Designing a nanobody against an IS30 family transposase

The target is an IS30 family transposase from an unclassified Cryobacterium.

Target sequence: MKDRPAEADDRQTPGHWAGDMIVGRYSASHIVTLVERHSRLLIAIPLPLGAKSERVIAALIDVFNKLPEPLRRTSTWDRGTEMVRHADFTAATGVPVFFCEAYSPWQRGTNENTNGLLRQYLPKSTDLNLTSATRLEEIVTELNDRPRRALKWQTPHEVYNAAVLASTA

Starting nanobody, numbered sequentially along the chain: EVQLQASGGGLVQPGGSLRLSCAASGIISSFSAMSWYRQAPGKQREVVATILSSGRTLYQDSVEGRFTISRDMAKNTVYLQMNSLKPEDTAVYFCNAMSRRLAAVQYWGQGTQVTVSS

Structure prediction before any mutation:
């Protein structure tokens, strides 16, 4: 965390992502979440074949390689087995990975807020493998189209797309 | 697989106008945004105009007031009306769509050349 650029903490600079995982019933089903800290834009990636680090890393590489280049500056995670192969991710994408310090929940605040909203649709008792891809996409779209007080009542989609436009100017 | 087809480029004199079209193979309400990018020779690709799913429009400062992005939901087509064209607007123009469903995933069309020259 000490080596992460200060701009990743201020939520004013686009391109800094917070990653996490939500687990379903009996810790047997998984979704990776990515939240862009400036816009609050949510990306959710179901893991129907399990959450081994190689699968998590492959899914993250696929997503990050599709992002606009100015929007892929850093990725911050809790220390967990899902990111033990983070060096492979950085090698494939050029995106540095940072880890929250132990017992430092303030470093994770953006993703925890968004995961809390996601949990309103997908409670901890949910088998996430039974949540259809269409249903997950509907939930993510609703969250990304929801005006947020923290965004001065703009939506995550609006703020994200404005940042994409500004970053190429 | 979403496919985007851009058209309408050409050669025009300074001060002239062109209208670019971008036809999508999918329903454009399924995108969180559609944008026009341009790339001049030797320069990086840049966004010049964006229309959000809400209908709000955003413009790069250098084109605001001269370019207008719009859409026709029935034809699944986005347009870029370019007025008061300048030699600096010479570039290959690309349309781009951002998936609403797969947030932040982008689709790209083939480019169409716009040349502004005497």
């Amino acid at each position: 965390m000490k080596d992460r650029p200060a701009e990743a903490d201020d939520r004013q600079t686009p391109g800094h992502w917070a990653g996490d995982m939500i687990v379903g019933r009996y810790s047997a089903s998984h979704i990776v979440t990515l939240v862009e800290r400036h816009s609050r834009l949510l990306i959710a990636i179901p893991l129907p074949l399990g959450a081994k680090s190689e699968r998590v890393i492959a899914a993250l590489i696929d997503v990050f390689n599709k992002l606009p280049e100015p929007l892929r500056r850093t990725s911050t995670w809790d220390r967990g087995t899902e990111m033990v192969r983070h060096a492979d991710f950085t090698a494939a994408t050029g995106v540095p990975v940072f880890f929250c310090e132990a017992y430092s929940p303030w470093q994770r605040g953006t993703n925890e807020n968004t995961n809390g909203l996601l949990r309103q649709y997908l409670p901890k008792s949910t088998d996430l493998n039974l949540t259809s891809a269409t249903r997950l996409e509907e939930i993510v779209t609703e969250l990304n189209d929801r005006p947020r007080r923290a965004l001065k009542w703009q939506t995550p989609h609006e703020v994200y797309n404005a940042a994409v436009l500004a970053s190429t100017a | 697989e979403v496919q985007l087809q851009a058209s309408g480029g050409g050669l025009v004199q300074p001060g002239g106008s062109l209208r670019l079209s971008c036809a999508a193979s999918g329903i454009i309400s399924s995108f969180s945004a559609m944008s026009w990018y341009r790339q001049a020779p030797g320069k990086q690709r840049e966004v010049v105009a964006t229309i959000l799913s809400s209908g709000r429009t955003l413009y790069q400062d250098s084109v605001e007031g001269r370019f207008t992005i719009s859409r026709d939901m029935a034809k699944n087509t986005v347009y870029l009306q370019m007025n008061s064209l300048k030699p600096e607007d010479t570039a290959v123009y690309f349309c781009n769509a951002m998936s609403r469903r797969l947030a932040a995933v982008q689709y790209w069309g083939q480019g169409t050349q716009v040349t502004v020259s005497s």

Everything said here about structure and binding comes from computed predictions, not measurements.

Candidate 1. What does S30R/M98Q/R101L do to the binder?

Prediction: Computed binding goes up, and this candidate becomes the incumbent, the design that further changes build on. In CDR3, Gln98 trades methionine's packing against target Tyr160 for a hydrogen bond to target Asn161, while Leu101 keeps target Glu137 and adds Leu136. In CDR1, Arg30 grazes target Glu137, where serine had no lasting contact. No single change can take the credit.

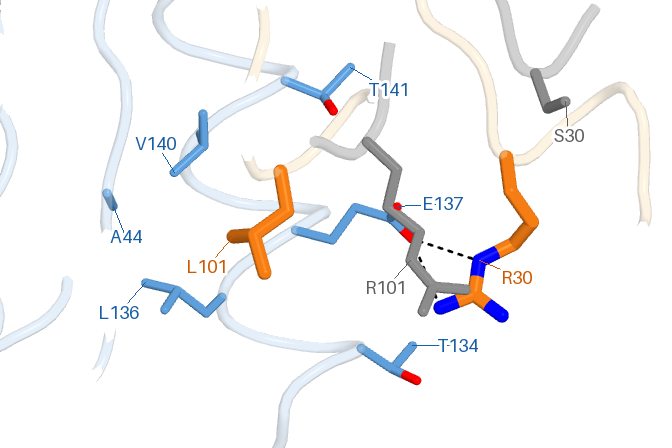
R101L and S30R near target Leu136 and Glu137, with old side chains gray, new ones orange and target residues blue. Here and below, any dashes link polar atoms that lie close in one sampled model; a bond that most other predictions lack is treated as absent in the text.

Candidate 2. How does R30S/Q98L/A104G fare?

Prediction: Predicted affinity is far lower, and no reliable binding arrangement emerges. Leucine cannot reproduce the side-chain hydrogen bonding of binder Gln98, which engaged target Asn161, and glycine lacks the methyl of Ala104, which met target Tyr160. Either loss might contribute.

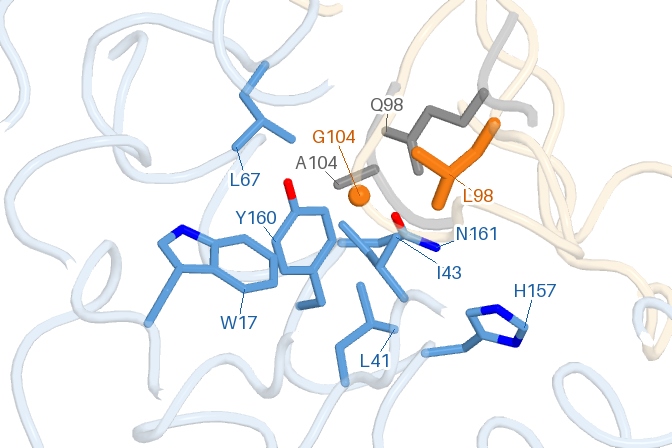
A104G and Q98L, with target Tyr160 and Asn161.

Candidate 3. What about R56Y/L58R/A104R?

Prediction: Computed binding drops sharply, and the nanobody cannot be placed with confidence. In the incumbent's CDR2, Arg56 forms a salt bridge with target Glu158 and Leu58 rests on target Asn161. Both are replaced, and arginine at 104 may be too bulky beside target Tyr160.

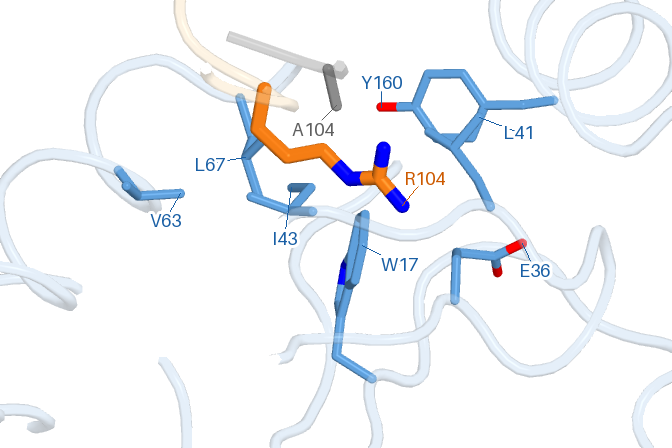
A104R laid onto the earlier design's pose, near target Leu41, Ile43 and Tyr160.

Candidate 4. What follows from R30P/S32G/L102W/V105I?

Prediction: Affinity is predicted to be much lower. In CDR3, Trp102 reaches target Ile45 as well as Ile43, but Ile105 loses target Val63 while keeping Lys66. In CDR1, Gly32 retains the backbone hydrogen bond to target His157 without serine's packing, and Pro30 makes no lasting contact. The added hydrophobic contact apparently does not compensate.

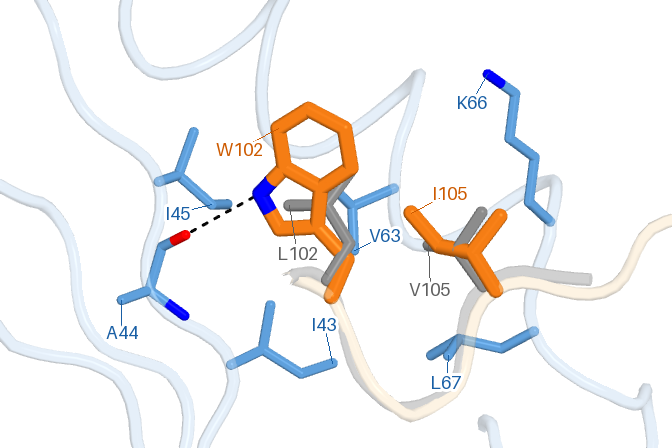
L102W and V105I beside target Ile43, Ile45, Val63 and Lys66.

Candidate 5. How does R30K/R100T/L101M compare?

Prediction: Computed binding goes down. Lys30 and Met101 preserve their predecessors' contacts, but CDR3's Thr100 gives up arginine's packing against target Glu137 and only brushes Val140. The shorter, uncharged side chain is the likeliest cause.

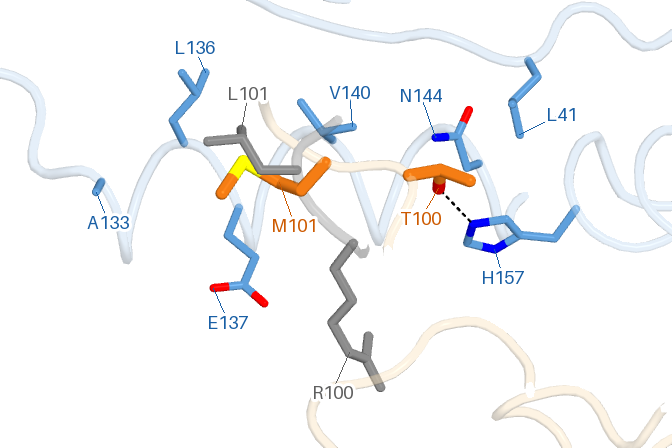
L101M and R100T near target Leu136, Glu137 and Val140.

Candidate 6. What happens with R56S/L58M/L101R/A104G?

Prediction: Predicted affinity is higher, making this the incumbent. Ser56 surrenders the salt bridge to target Glu158, but flexible Met58 spreads across target Glu158, Asn161 and Ala162, where leucine met only Asn161. That may offset the loss. The restored Arg101 still lies against target Leu136 and Glu137, and Gly104 exchanges packing on target Tyr160 for light contact with it and its neighbors. Glycine here, also present in candidate 2, can therefore be tolerated.

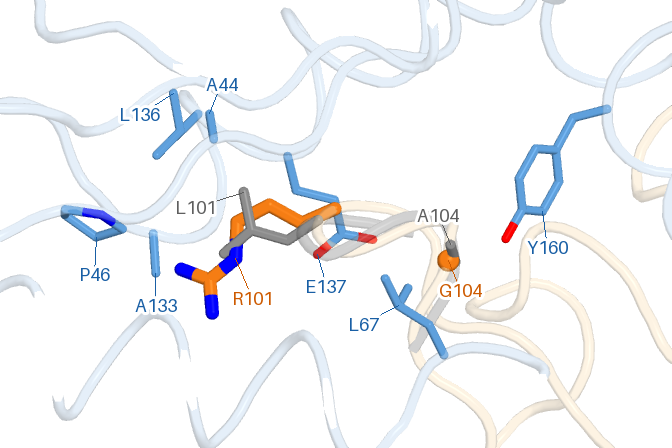
L101R and A104G, with target Leu136, Glu137 and Tyr160.

Candidate 7. Does R30H make a difference?

Prediction: Computed binding holds about level, and the incumbent stays. Binder Arg30 now forms a salt bridge with target Glu137, which histidine merely skims, so that bridge seems to contribute little.

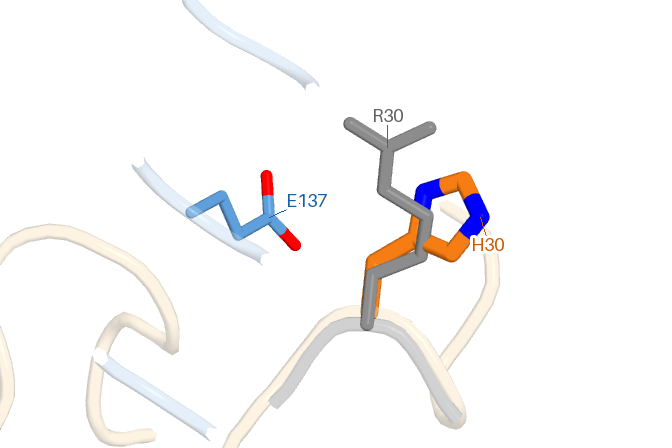
R30H beside target Glu137.

Candidate 8. Where does A33N/M58G/R101F lead?

Prediction: Computed binding falls steeply, with no dependable model of the complex. Glycine removes the side chain covering target Glu158, Asn161 and Ala162, and phenylalanine removes a positive charge beside target Glu137. Asn33 enlarges a CDR1 residue close to target Asn161. Any of these could be responsible.

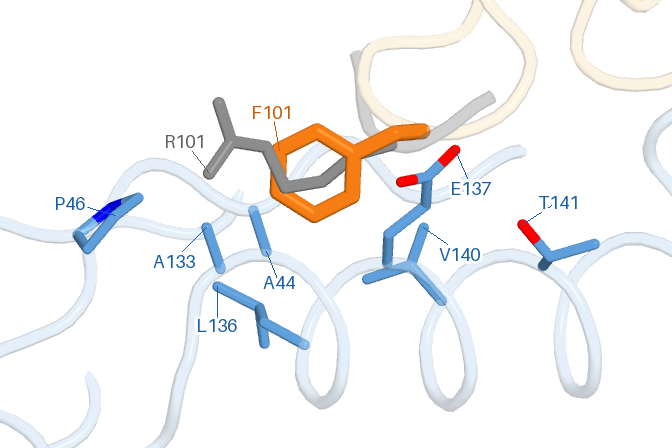
R101F, with target Ala133, Leu136 and Glu137.

Candidate 9. What is the effect of S53W?

Prediction: Predicted affinity is essentially unchanged, and the change is not kept. Serine and tryptophan alike only graze target Asp145 from CDR2, so the large ring gains no real packing. Binder Arg30 loses its salt bridge, again at little apparent cost.

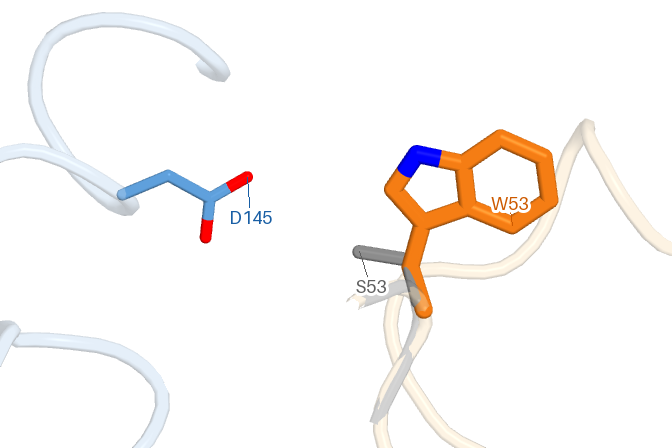
S53W near target Asp145.

Candidate 10. How does T50A/Y59W/R100D/L102F turn out?

Prediction: Computed binding goes far down. Asp100 gains hydrogen bonds to target Thr141 and His157, but reverses the charge that paired with target Glu137. Phe102 loses target Ile43. In CDR2, Ala50 loses target Asn161, while position 59 remains marginal to target Leu165. The losses seem to outweigh the new bonds.

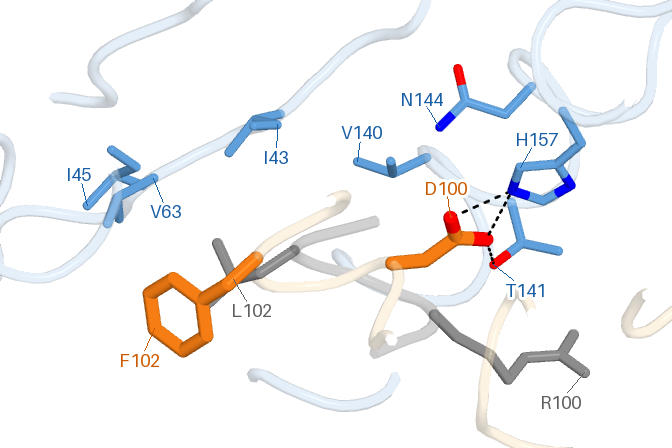
R100D and L102F among target Ile43, Thr141 and His157.

Candidate 11. What comes of S32D/S56V/L102M?

Prediction: Predicted affinity is about the same, so the incumbent remains. Asp32 adds a hydrogen bond to target His157, Met102 extends from target Ile43 to Ile45, and Val56 stays at the fringe of target Glu158. Binder Arg101 gains a salt bridge to target Glu137, while Ala103 loses target Leu41. Extra contacts need not bring a net gain.

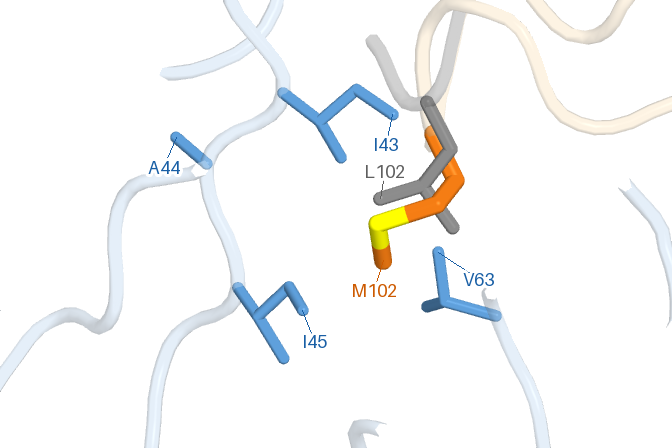
L102M beside target Ile43 and Ile45.

Candidate 12. What does G104M do alone?

Prediction: Computed binding goes down. Methionine presses against target Leu41 and Ile43, which glycine only brushed, but binder Ala103 and Leu102 lose their packing on those same residues. The larger side chain appears to displace its own loop neighbors.

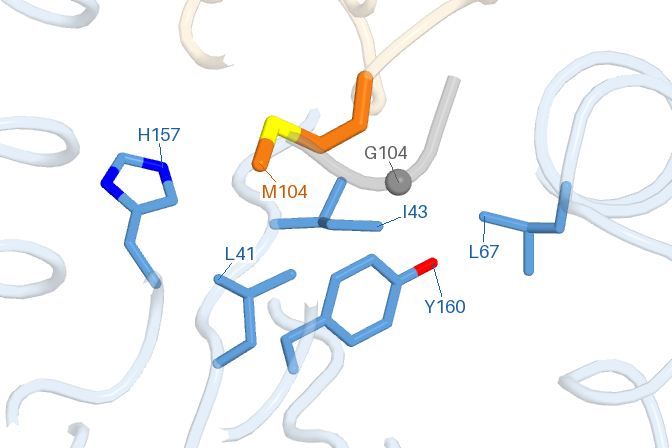
G104M near target Leu41, Ile43 and Tyr160.

Candidate 13. And L102P?

Prediction: Predicted affinity is higher, and this becomes the incumbent. Proline sits more lightly on target Ile43 than leucine did, so the benefit probably arises elsewhere. Binder Gln98 gains packing on target Tyr160, and Arg101 trades packing on target Glu137 for contact with Ala133 and a hydrogen bond to Thr134. Proline's constrained backbone may favor this loop shape, although binder Ala103 loses target Leu41 and Arg30 its salt bridge.

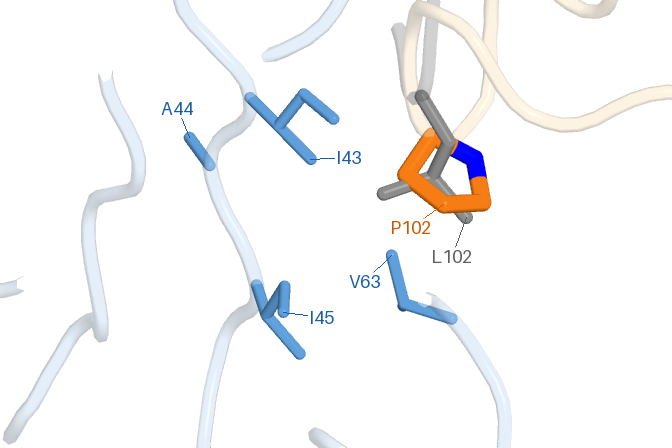
L102P beside target Ile43, Ala44 and Val63.

Candidate 14. How does S32N/M58I/A103P perform?

Prediction: Computed binding goes down a long way. Asn32 loses the backbone hydrogen bond to target His157, and branched Ile58 exchanges target Glu158 for Leu165. Pro103 sits more firmly on target Ile43 and Val140 than alanine, but binder Gln98 leaves target Tyr160. The individual effects cannot be separated.

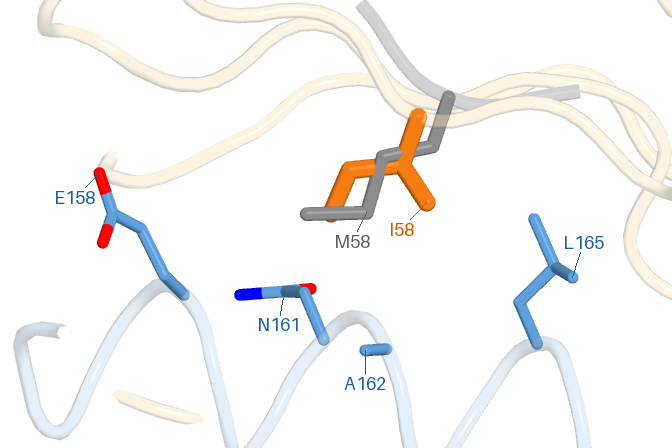
M58I among target Glu158, Asn161, Ala162 and Leu165.

Candidate 15. What results from S32F/A103I/G104L/V105L?

Prediction: Predicted affinity is far lower. Phe32 adds target Leu41 and Tyr160, and Ile103 and Leu104 both settle on target Ile43, but Leu105 loses target Val63. Binder Gln98 lets go of target Tyr160 and Asn161, and Gln106's backbone-to-backbone bond with target Lys66 gives way to a different hydrogen bond. Added bulk plausibly pushes CDR3 out of position.

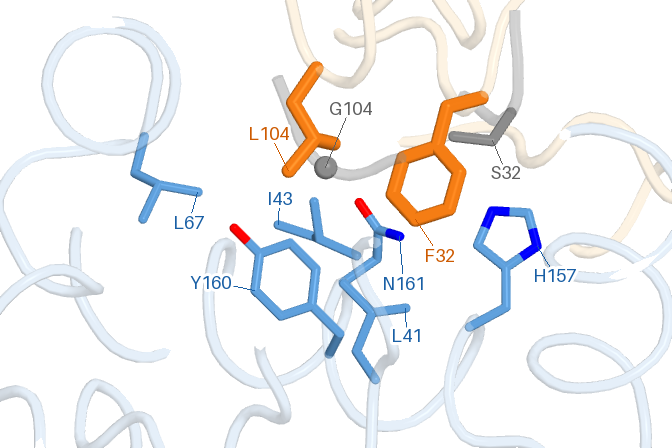
G104L and S32F near target Leu41, Ile43, His157 and Tyr160.

Candidate 16. What does R100W bring?

Prediction: Computed binding falls sharply. Tryptophan keeps arginine's contact with target Glu137 and adds Thr141 and His157. However, binder Arg101 loses its hydrogen bond to target Thr134 and its salt bridge to Glu137, and binder Gln98 loses target Tyr160. The rigid ring seems to disturb the surrounding loop.

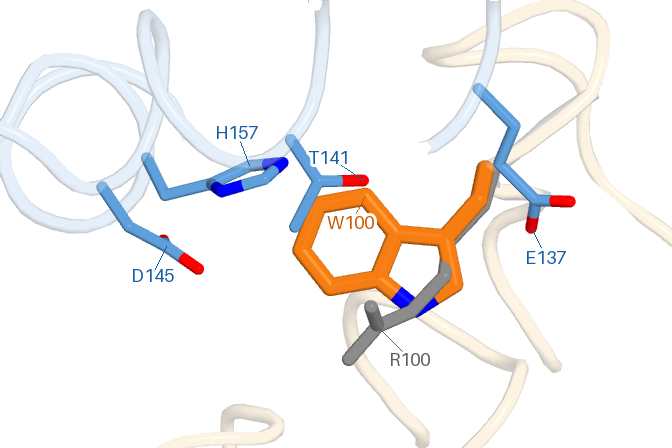
R100W among target Glu137, Thr141 and His157.

Candidate 17. How does L52Y fare?

Prediction: Predicted affinity is much lower, and no trustworthy placement is found. Leu52 in CDR2 nestles against target His157, Glu158 and Asn161. Tyrosine's longer, polar-tipped ring may not fit there, though no new contacts are available to confirm this.

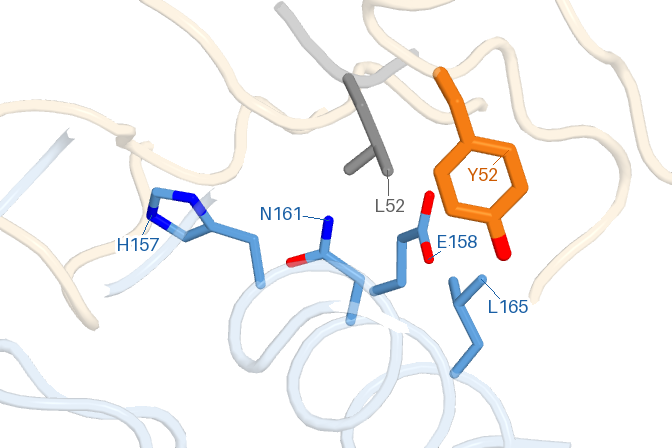
L52Y, with target His157, Glu158 and Asn161.

The best design is candidate 13, with predicted affinity far higher than at the start. It carries S30R/R56S/L58M/M98Q/L102P/A104G.

Final sequence: EVQLQASGGGLVQPGGSLRLSCAASGIISRFSAMSWYRQAPGKQREVVATILSSGSTMYQDSVEGRFTISRDMAKNTVYLQMNSLKPEDTAVYFCNAQSRRPAGVQYWGQGTQVTVSS

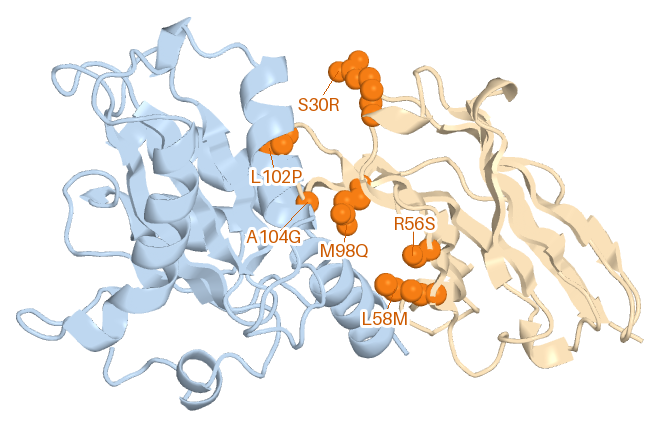
The final complex, with the target pale blue, the binder pale orange and side chains differing from the start as orange spheres.

The predictions favor a close fit along the target helix running from His157 to Thr168. On the binder, that means small Ser32, aliphatic Leu52, flexible Met58 and hydrogen-bonding Gln98, with framework Glu46 and Val47 holding the far end. Of these, only Leu52 is tested alone.

In CDR3, they favor arginines at 100 and 101 near target Glu137, proline at 102 and very little bulk at 104. Binder Val105 covers target Val63 and Lys66, while Gln106 pairs its backbone with that lysine. Binder positions 30 and 53 look more forgiving.

The changes to avoid, by these predictions, are tyrosine at 52, tryptophan at 100 and large side chains at 104. This target appears to favor preserving the loop's existing hydrogen bonds and packing over adding hydrophobic bulk.